# Design review: an antibody Fv against the YlzJ-like protein

The target was the YlzJ-like protein from Bacilli: MILYTPLTQEEIFPEEENTNREYITYEGRSICVDKTAEGRYQLVQLLSTDPQDFLDDKFTPGRILP

The starting Fv, with heavy (HC) and light (LC) chains each numbered sequentially: VH: EVQLVESGGGLVQPGRSLRLSCTASGFTLTYEYMSWVRQAPGKGLEWVAEITDNEGNIHTEYAESVKGRFTISRDDSKSIVYLQMNSLRTEDTALYYCTRTDFPLIKETKTLYTYMDVWGKGTTVTVSS VL: DIQMTQSPSSVSASVGDRVTITCRASQSISSVLNWYQQKPGKAPKLLIYAASNLQSGVPSRFSGSGSGTDFTLTISSLQPEDFASYFCQQERSTPYTFGGGTKVEME

Computed backbone of the complex, before any changes:
Amino acid sequence: MILYTPLTQEEIFPEEENTNREYITYEGRSICVDKTAEGRYQLVQLLSTDPQDFLDDKFTPGRILP
Amino acid sequence: EVQLVESGGGLVQPGRSLRLSCTASGFTLTYEYMSWVRQAPGKGLEWVAEITDNEGNIHTEYAESVKGRFTISRDDSKSIVYLQMNSLRTEDTALYYCTRTDFPLIKETKTLYTYMDVWGKGTTVTVSS
Amino acid sequence: DIQMTQSPSSVSASVGDRVTITCRASQSISSVLNWYQQKPGKAPKLLIYAASNLQSGVPSRFSGSGSGTDFTLTISSLQPEDFASYFCQQERSTPYTFGGGTKVEME
Repeated sequence: MILYTPLTQEEIFPEEENTNREYITYEGRSICVDKTAEGRYQLVQLLSTDPQDFLDDKFTPGRILP
Repeated sequence: EVQLVESGGGLVQPGRSLRLSCTASGFTLTYEYMSWVRQAPGKGLEWVAEITDNEGNIHTEYAESVKGRFTISRDDSKSIVYLQMNSLRTEDTALYYCTRTDFPLIKETKTLYTYMDVWGKGTTVTVSS
Repeated sequence: DIQMTQSPSSVSASVGDRVTITCRASQSISSVLNWYQQKPGKAPKLLIYAASNLQSGVPSRFSGSGSGTDFTLTISSLQPEDFASYFCQQERSTPYTFGGGTKVEME
């Protein structure tokens, strides 16, 4: 079922991703990260237009950044 | 104090093997990106290999010139990074540095920067008949 | 692989001179380019990261610029301790390639 609404996804589901999620630049790519309880950043999603980046295991969701 | 000390270099004949060691102190290897970078006499720098270990999810990369011959590994309990070098060639003659990549996140730019911030003094490998 | 072409290979200069070193990448590396200084018998030392950011403790006479494929390191007024070799490095993609180096030597 498709909901037809003039609202954007943010207006329908506000603040779903606002507490620990950050969008940062890493090696010239945009990534979405969460902050862990230990204060490190964990990769949630690679936001890239280059398909080859998705084959690089450095960008695997779940990896903890140094 | 953060420090890297390389060892295991020497003079060897072509086709032989050597294992280099890099002893890390002042930090733990968990999540860190460690690399080997070499410099032939009078020449520039060449990245050789990198390793990181995300709780058993191991990442390694190699320069094409050494792929299949060199293996990077580590022993976290000893805080040592190794470079096993097999089938050595004269063009592998170089000073081998161990390095750590730093990953500062700067909030003002929302950017995780990367650069090699810690270098050892290097260990010399000479491959000659 | 991303090739880094660095020029000049050497430059003779005097104290007080402005020195400019360039690097060109074979494909875009955004701004993911670092500059290192290496003195004889020593390991490289980071000067500039991400094209234009000065590392802590590096004198302000060093500056970097560029994005995409063309990058520049400038020493605005050369000092005696700046006679050394300089290398650019991309960290956009493995293999992390270095430029061939520029030796800055006393005239």

All structures and binding outcomes here were computed, and none was checked by experiment.

## The heavy-chain loops and LC position 92

The first candidate swapped HC Thr30 to Tyr and HC Thr52 to Val, where the threonines had grazed target Arg40 and Arg63, respectively. With these swaps, predicted affinity fell, and the starting design remained the reference. No reliable pose emerged to explain why.

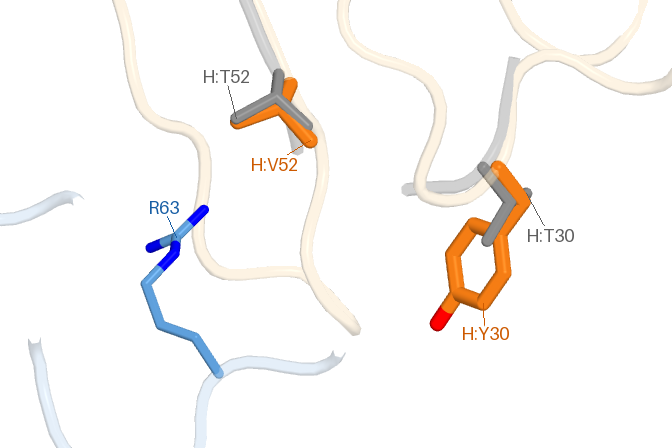
HC Thr30 to Tyr and HC Thr52 to Val are shown with target Arg63, with old side chains gray, new ones orange and target residues blue. The close-ups each come from a single predicted structure, whose polar contacts are dashed; the discussion ignores those that don't recur across predictions.

Next came HC Asn57 to Val and HC Leu112 to Val. The asparagine had hydrogen-bonded to target Arg63, while the leucine had paired backbones with target Thr25 and rested against Tyr26 and Leu65. Introducing both gave looser predicted binding. The complex could not be modelled confidently, but valine lacks both asparagine's polar group and leucine's reach.

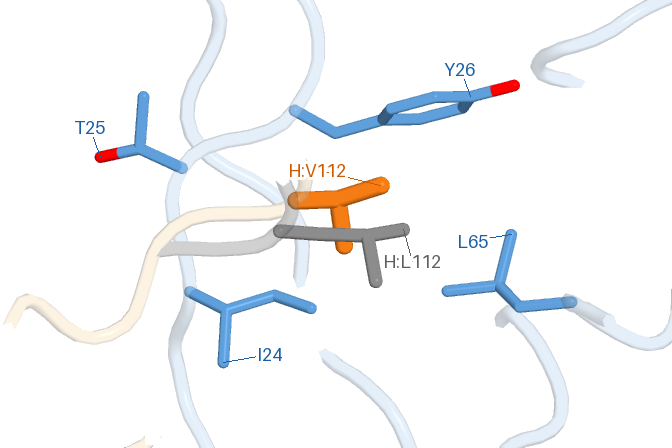
HC Leu112 to Val is shown with target Ile24, Thr25, Tyr26 and Leu65.

HC Asn54 to Asp was paired with LC Arg92 to Tyr. The asparagine had touched target Arg63 and Ile64, bonding to the latter's backbone, and the arginine had lain against target Arg29. The change helped predicted binding, and this candidate became the reference. Both positions kept those contacts, the LC Tyr92 backbone added a hydrogen bond to target Lys58, and HC Tyr33 gained one to target Arg63. Either swap may have helped electrostatically, since one put an acid beside a target arginine and the other removed a like-charge pairing.

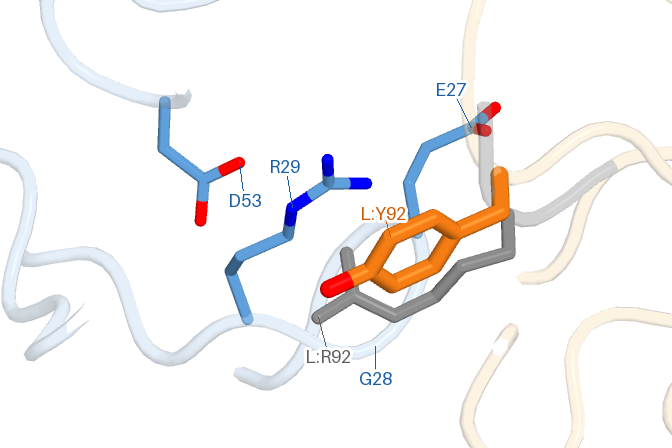
LC Arg92 to Tyr is shown with target Glu27, Gly28, Arg29 and Asp53.

Another candidate combined HC Asp54 to Asn with HC Glu55 to Asp. Both old residues had touched target Ile64, the glutamate also lying near target Glu38. For this pair, predicted binding suffered. HC Asn54 kept the same contacts, but the shorter HC Asp55 only brushed target Ile64. Lost charge near target Arg63 or thinner packing could have been responsible.

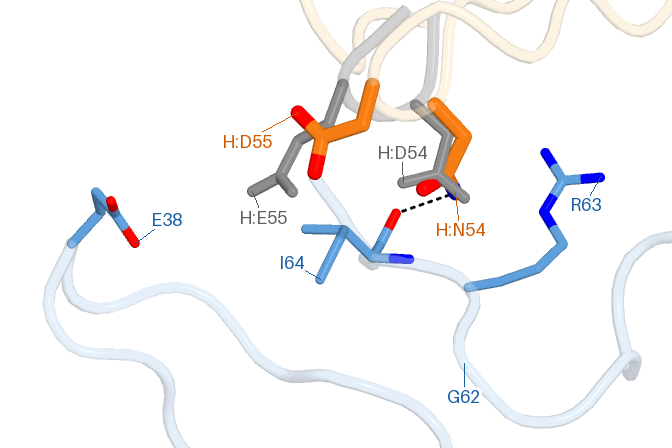
HC Asp54 to Asn and HC Glu55 to Asp are shown with target Glu38, Arg63 and Ile64.

## Around target Pro66 and the Thr25 strand

HC Tyr31 to Ser came with HC Leu112 to Arg. The tyrosine had covered target Arg40 and Ile64, and the leucine target Tyr26 and Leu65. The variant's predicted affinity sank below that of the reference. Serine made only glancing contacts. Arginine kept the backbone pairing and reached target Tyr41 and the Pro66 backbone, but left Leu65. Its new contacts apparently did not repay the nonpolar packing lost at the two sites.

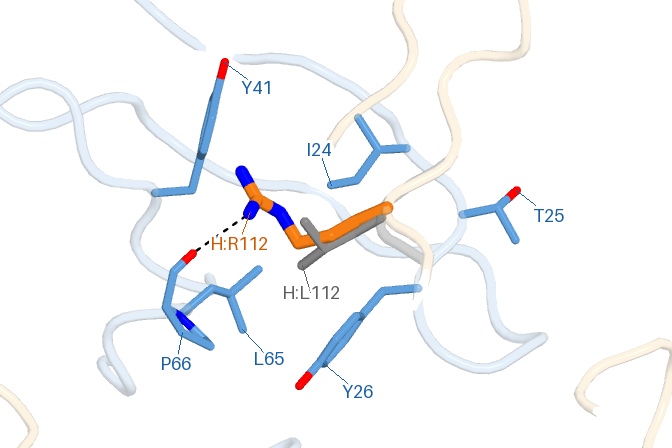
HC Leu112 to Arg is shown with target Thr25, Tyr26, Tyr41, Leu65 and Pro66.

HC Tyr33 to Val and HC Thr111 to Leu followed. The tyrosine had engaged target Arg63 and Pro66, and the threonine target Thr25. With these swaps, computed affinity fell sharply. There was no dependable pose, so neither swap could be singled out.

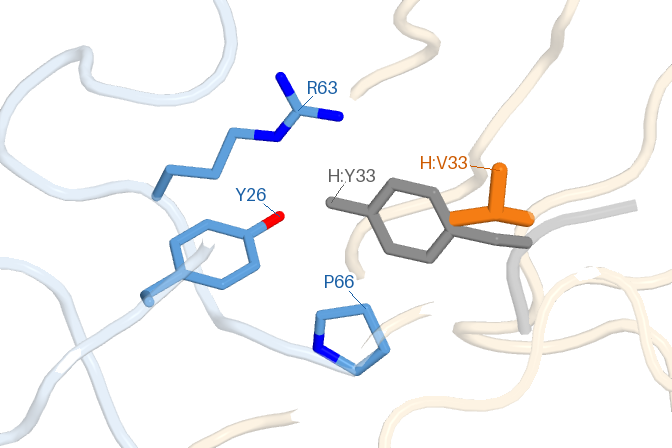
HC Tyr33 to Val is shown with target Tyr26, Arg63 and Pro66.

## Target Arg63 and the Glu27 to Arg29 stretch

HC Asp54 to Tyr was tried with LC Val32 to Leu. The aspartate had sat against target Arg63 and Ile64, and the valine against target Glu27. Introducing them gave much looser predicted binding. The binder's placement was uncertain, though added bulk or the loss of the acid beside target Arg63 could have contributed.

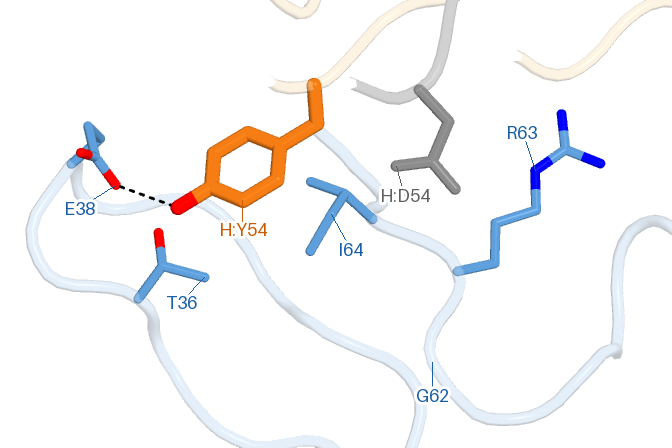
HC Asp54 to Tyr is shown with target Glu38, Gly62, Arg63 and Ile64.

The next swaps were LC Val32 to Ala and LC Tyr92 to Arg, at residues touching target Glu27 and Arg29, respectively. The change hurt predicted binding badly, and no trustworthy pose resulted. Renewed repulsion from target Arg29 was plausible, but only as a partial explanation, because the starting design had docked with that same arginine.

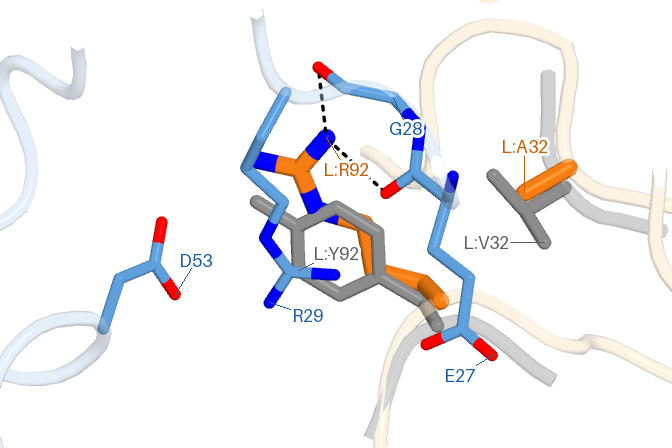
LC Tyr92 to Arg and LC Val32 to Ala are shown with target Glu27, Gly28 and Arg29.

LC Ser30 to Leu accompanied LC Val32 to His. The serine had skimmed target Gly28, next to the valine's contact with target Glu27. Here, modelled binding suffered greatly. The geometry was unresolved, leaving crowding by two larger side chains as a conjecture.

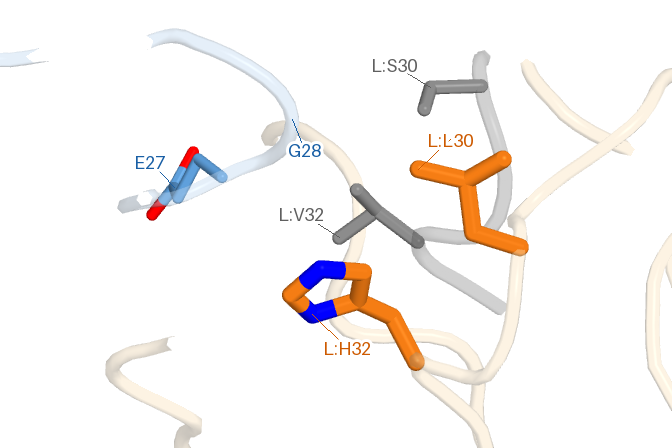
LC Val32 to His and LC Ser30 to Leu are shown with target Glu27 and Gly28.

## CDR-H3 and the aromatic contacts

HC Phe103 to Trp was combined with HC Thr111 to Tyr. The phenylalanine had rested on target Tyr26 and Pro66, and the threonine on target Thr25. This variant's expected affinity dropped below that of the reference. The larger residues found no new partners, while HC Thr114 lost contact with target Glu27, suggesting that the bulk disturbed the loop's fit.

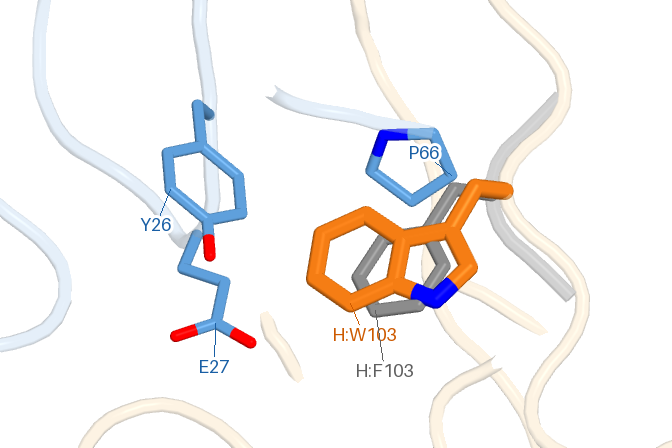
HC Phe103 to Trp is shown with target Tyr26, Glu27 and Pro66.

Then came HC Tyr31 to Trp and HC Leu105 to Ala. The tyrosine had lain against target Arg40 and Ile64, and the leucine against target Ile24 and Tyr41. With both swaps, predicted affinity fell steeply. Tryptophan kept the tyrosine's partners, but alanine made no lasting contact, and LC Ser93 lost its hydrogen bond to target Arg29. Uncovering the leucine's hydrophobic patch seemed the likeliest cause, although that swap was not tested alone.

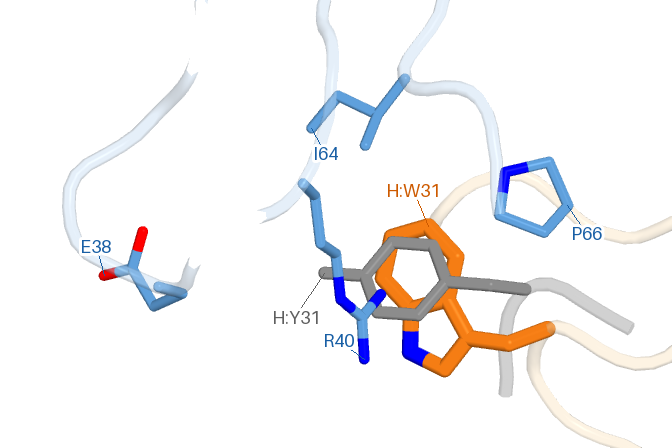
HC Tyr31 to Trp is shown with target Glu38, Arg40, Ile64 and Pro66.

HC Lys110 to Val was paired with LC Tyr92 to Phe. The lysine had paired backbones with target Thr25, while the tyrosine had leaned on target Arg29 and bonded through its backbone to Arg29 and Lys58. Introducing the pair gave far looser predicted binding, without a credible pose. The old contacts did not explain this, since both new residues could in principle make the same backbone bonds.

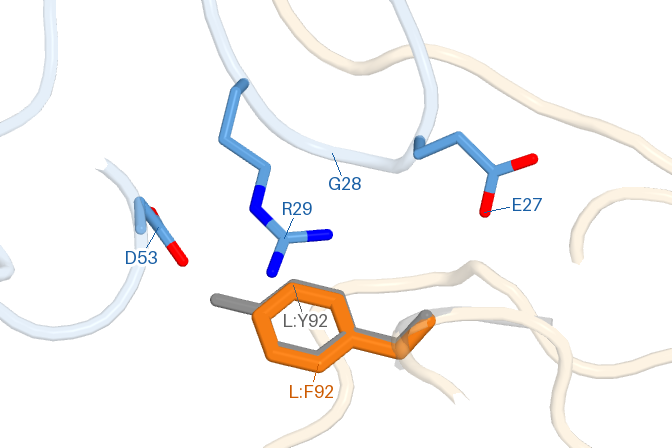
LC Tyr92 to Phe is overlaid on the earlier design's pose, with target Glu27, Gly28 and Arg29.

## The heavy-chain loops and the surroundings of target Glu27

HC Tyr31 to Asn and LC Val32 to Asp replaced the ring on target Arg40 and Ile64 and the valine on target Glu27. The change hurt predicted binding. Aspartate stayed against target Glu27 and bonded to the Gly28 backbone, but asparagine lost target Ile64, and HC Tyr33 lost its bond to target Arg63. Reduced packing, or an acid beside an acid, may have outweighed hydrogen bonds gained elsewhere.

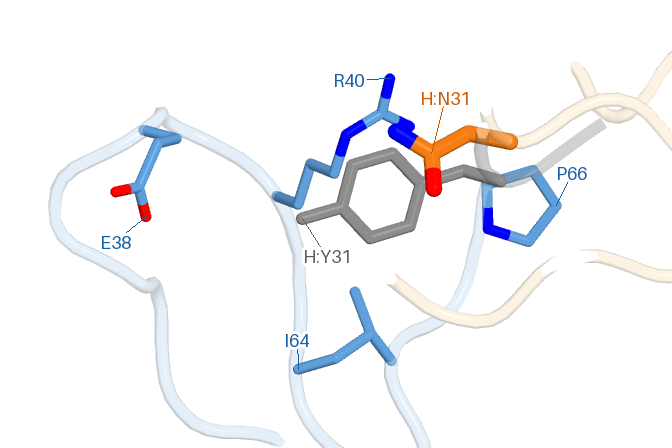
HC Tyr31 to Asn is shown with target Glu38, Arg40, Ile64 and Pro66.

HC Tyr33 to Thr came with LC Glu91 to Lys. The tyrosine had contacted target Arg63 and Pro66, and the glutamate had sat near target Glu27. For this pair, predicted binding improved, and the candidate became the reference. Threonine had no persistent contact and lysine only grazed target Glu27, but LC Tyr96 gained hydrogen bonds to target Glu27 and Lys58. Relief of charge repulsion was a plausible reason, though room left by the ring could also have mattered.

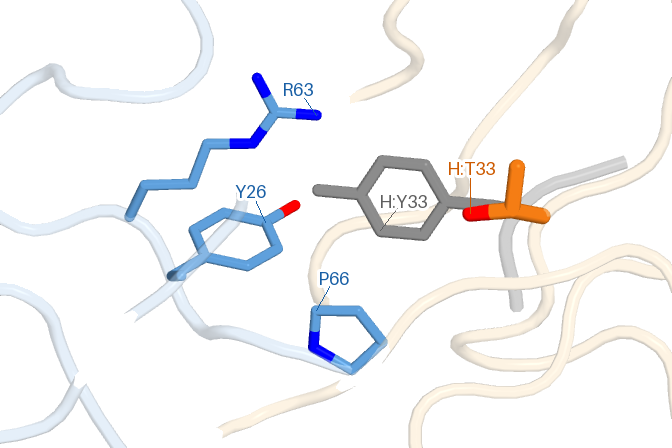
HC Tyr33 to Thr is shown with target Tyr26, Arg63 and Pro66.

HC Pro104 to Glu was tried with LC Val32 to Ala. The proline had made no consistent contact, and the valine had touched target Glu27. The variant's predicted affinity rose above that of the reference, and both swaps were kept. Neither new residue held a contact, but the pose shifted. HC Glu32 and HC Glu50 formed salt bridges with target Arg40 and Lys58, respectively, and the HC Tyr31 backbone bonded to target Arg40. Some contacts disappeared, including HC Phe103 with target Tyr26 and the LC Tyr92 bond to target Arg29. The benefit therefore appeared indirect, perhaps through altered loop shape or added clearance.

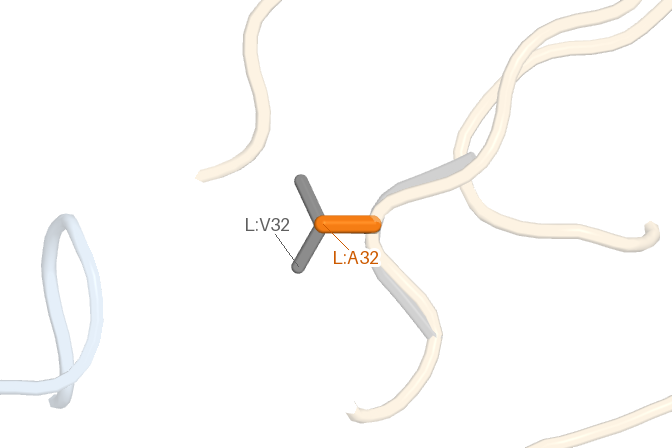
LC Val32 to Ala is shown with the earlier binder overlaid on the variant's pose and no target residue near enough to draw.

## The whole interface

The best design carried HC Tyr33 to Thr, HC Asn54 to Asp, HC Pro104 to Glu, LC Val32 to Ala, LC Glu91 to Lys and LC Arg92 to Tyr. Its interface was confidently modelled, and it was predicted to bind far better than the start.

Its sequence: VH: EVQLVESGGGLVQPGRSLRLSCTASGFTLTYETMSWVRQAPGKGLEWVAEITDDEGNIHTEYAESVKGRFTISRDDSKSIVYLQMNSLRTEDTALYYCTRTDFELIKETKTLYTYMDVWGKGTTVTVSS VL: DIQMTQSPSSVSASVGDRVTITCRASQSISSALNWYQQKPGKAPKLLIYAASNLQSGVPSRFSGSGSGTDFTLTISSLQPEDFASYFCQQKYSTPYTFGGGTKVEME

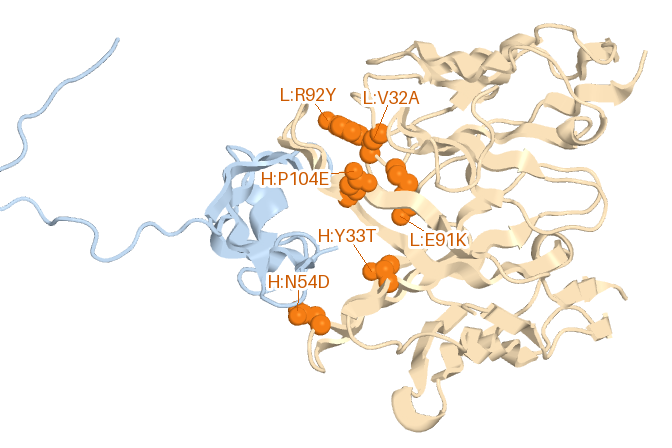
The final complex is shown with the target pale blue, the binder pale orange and side chains that differ from the start as orange spheres.

Because all swaps came in pairs, preferences at single positions remained inferences. The predictions favored a CDR-H3 that paired backbones with target Thr25 through HC positions 110 and 112. Hydrophobic side chains surrounded that pairing: HC Leu105 on target Ile24 and Tyr41, HC Leu112 on target Tyr26, Tyr41 and Leu65, and HC Phe103 on target Arg40, Tyr41 and Pro66. An aromatic ring at HC position 31 covered target Arg40 and Ile64.

They also favored matched charges, with acids at HC positions 32, 50 and 54 facing target Arg40, Lys58 and Arg63. The preferred light chain had no acid at position 91, a neutral tyrosine at 92, and Tyr96 bonding to target Glu27 and Lys58.

The models argued against shrinking HC positions 31, 105 or 112, enlarging LC position 32, and placing like charges beside target Glu27 or Arg29. Small residues at HC position 33 and LC position 32 appeared in both better and much worse candidates, so their value seemed to depend on the exact side chain or the surrounding swaps.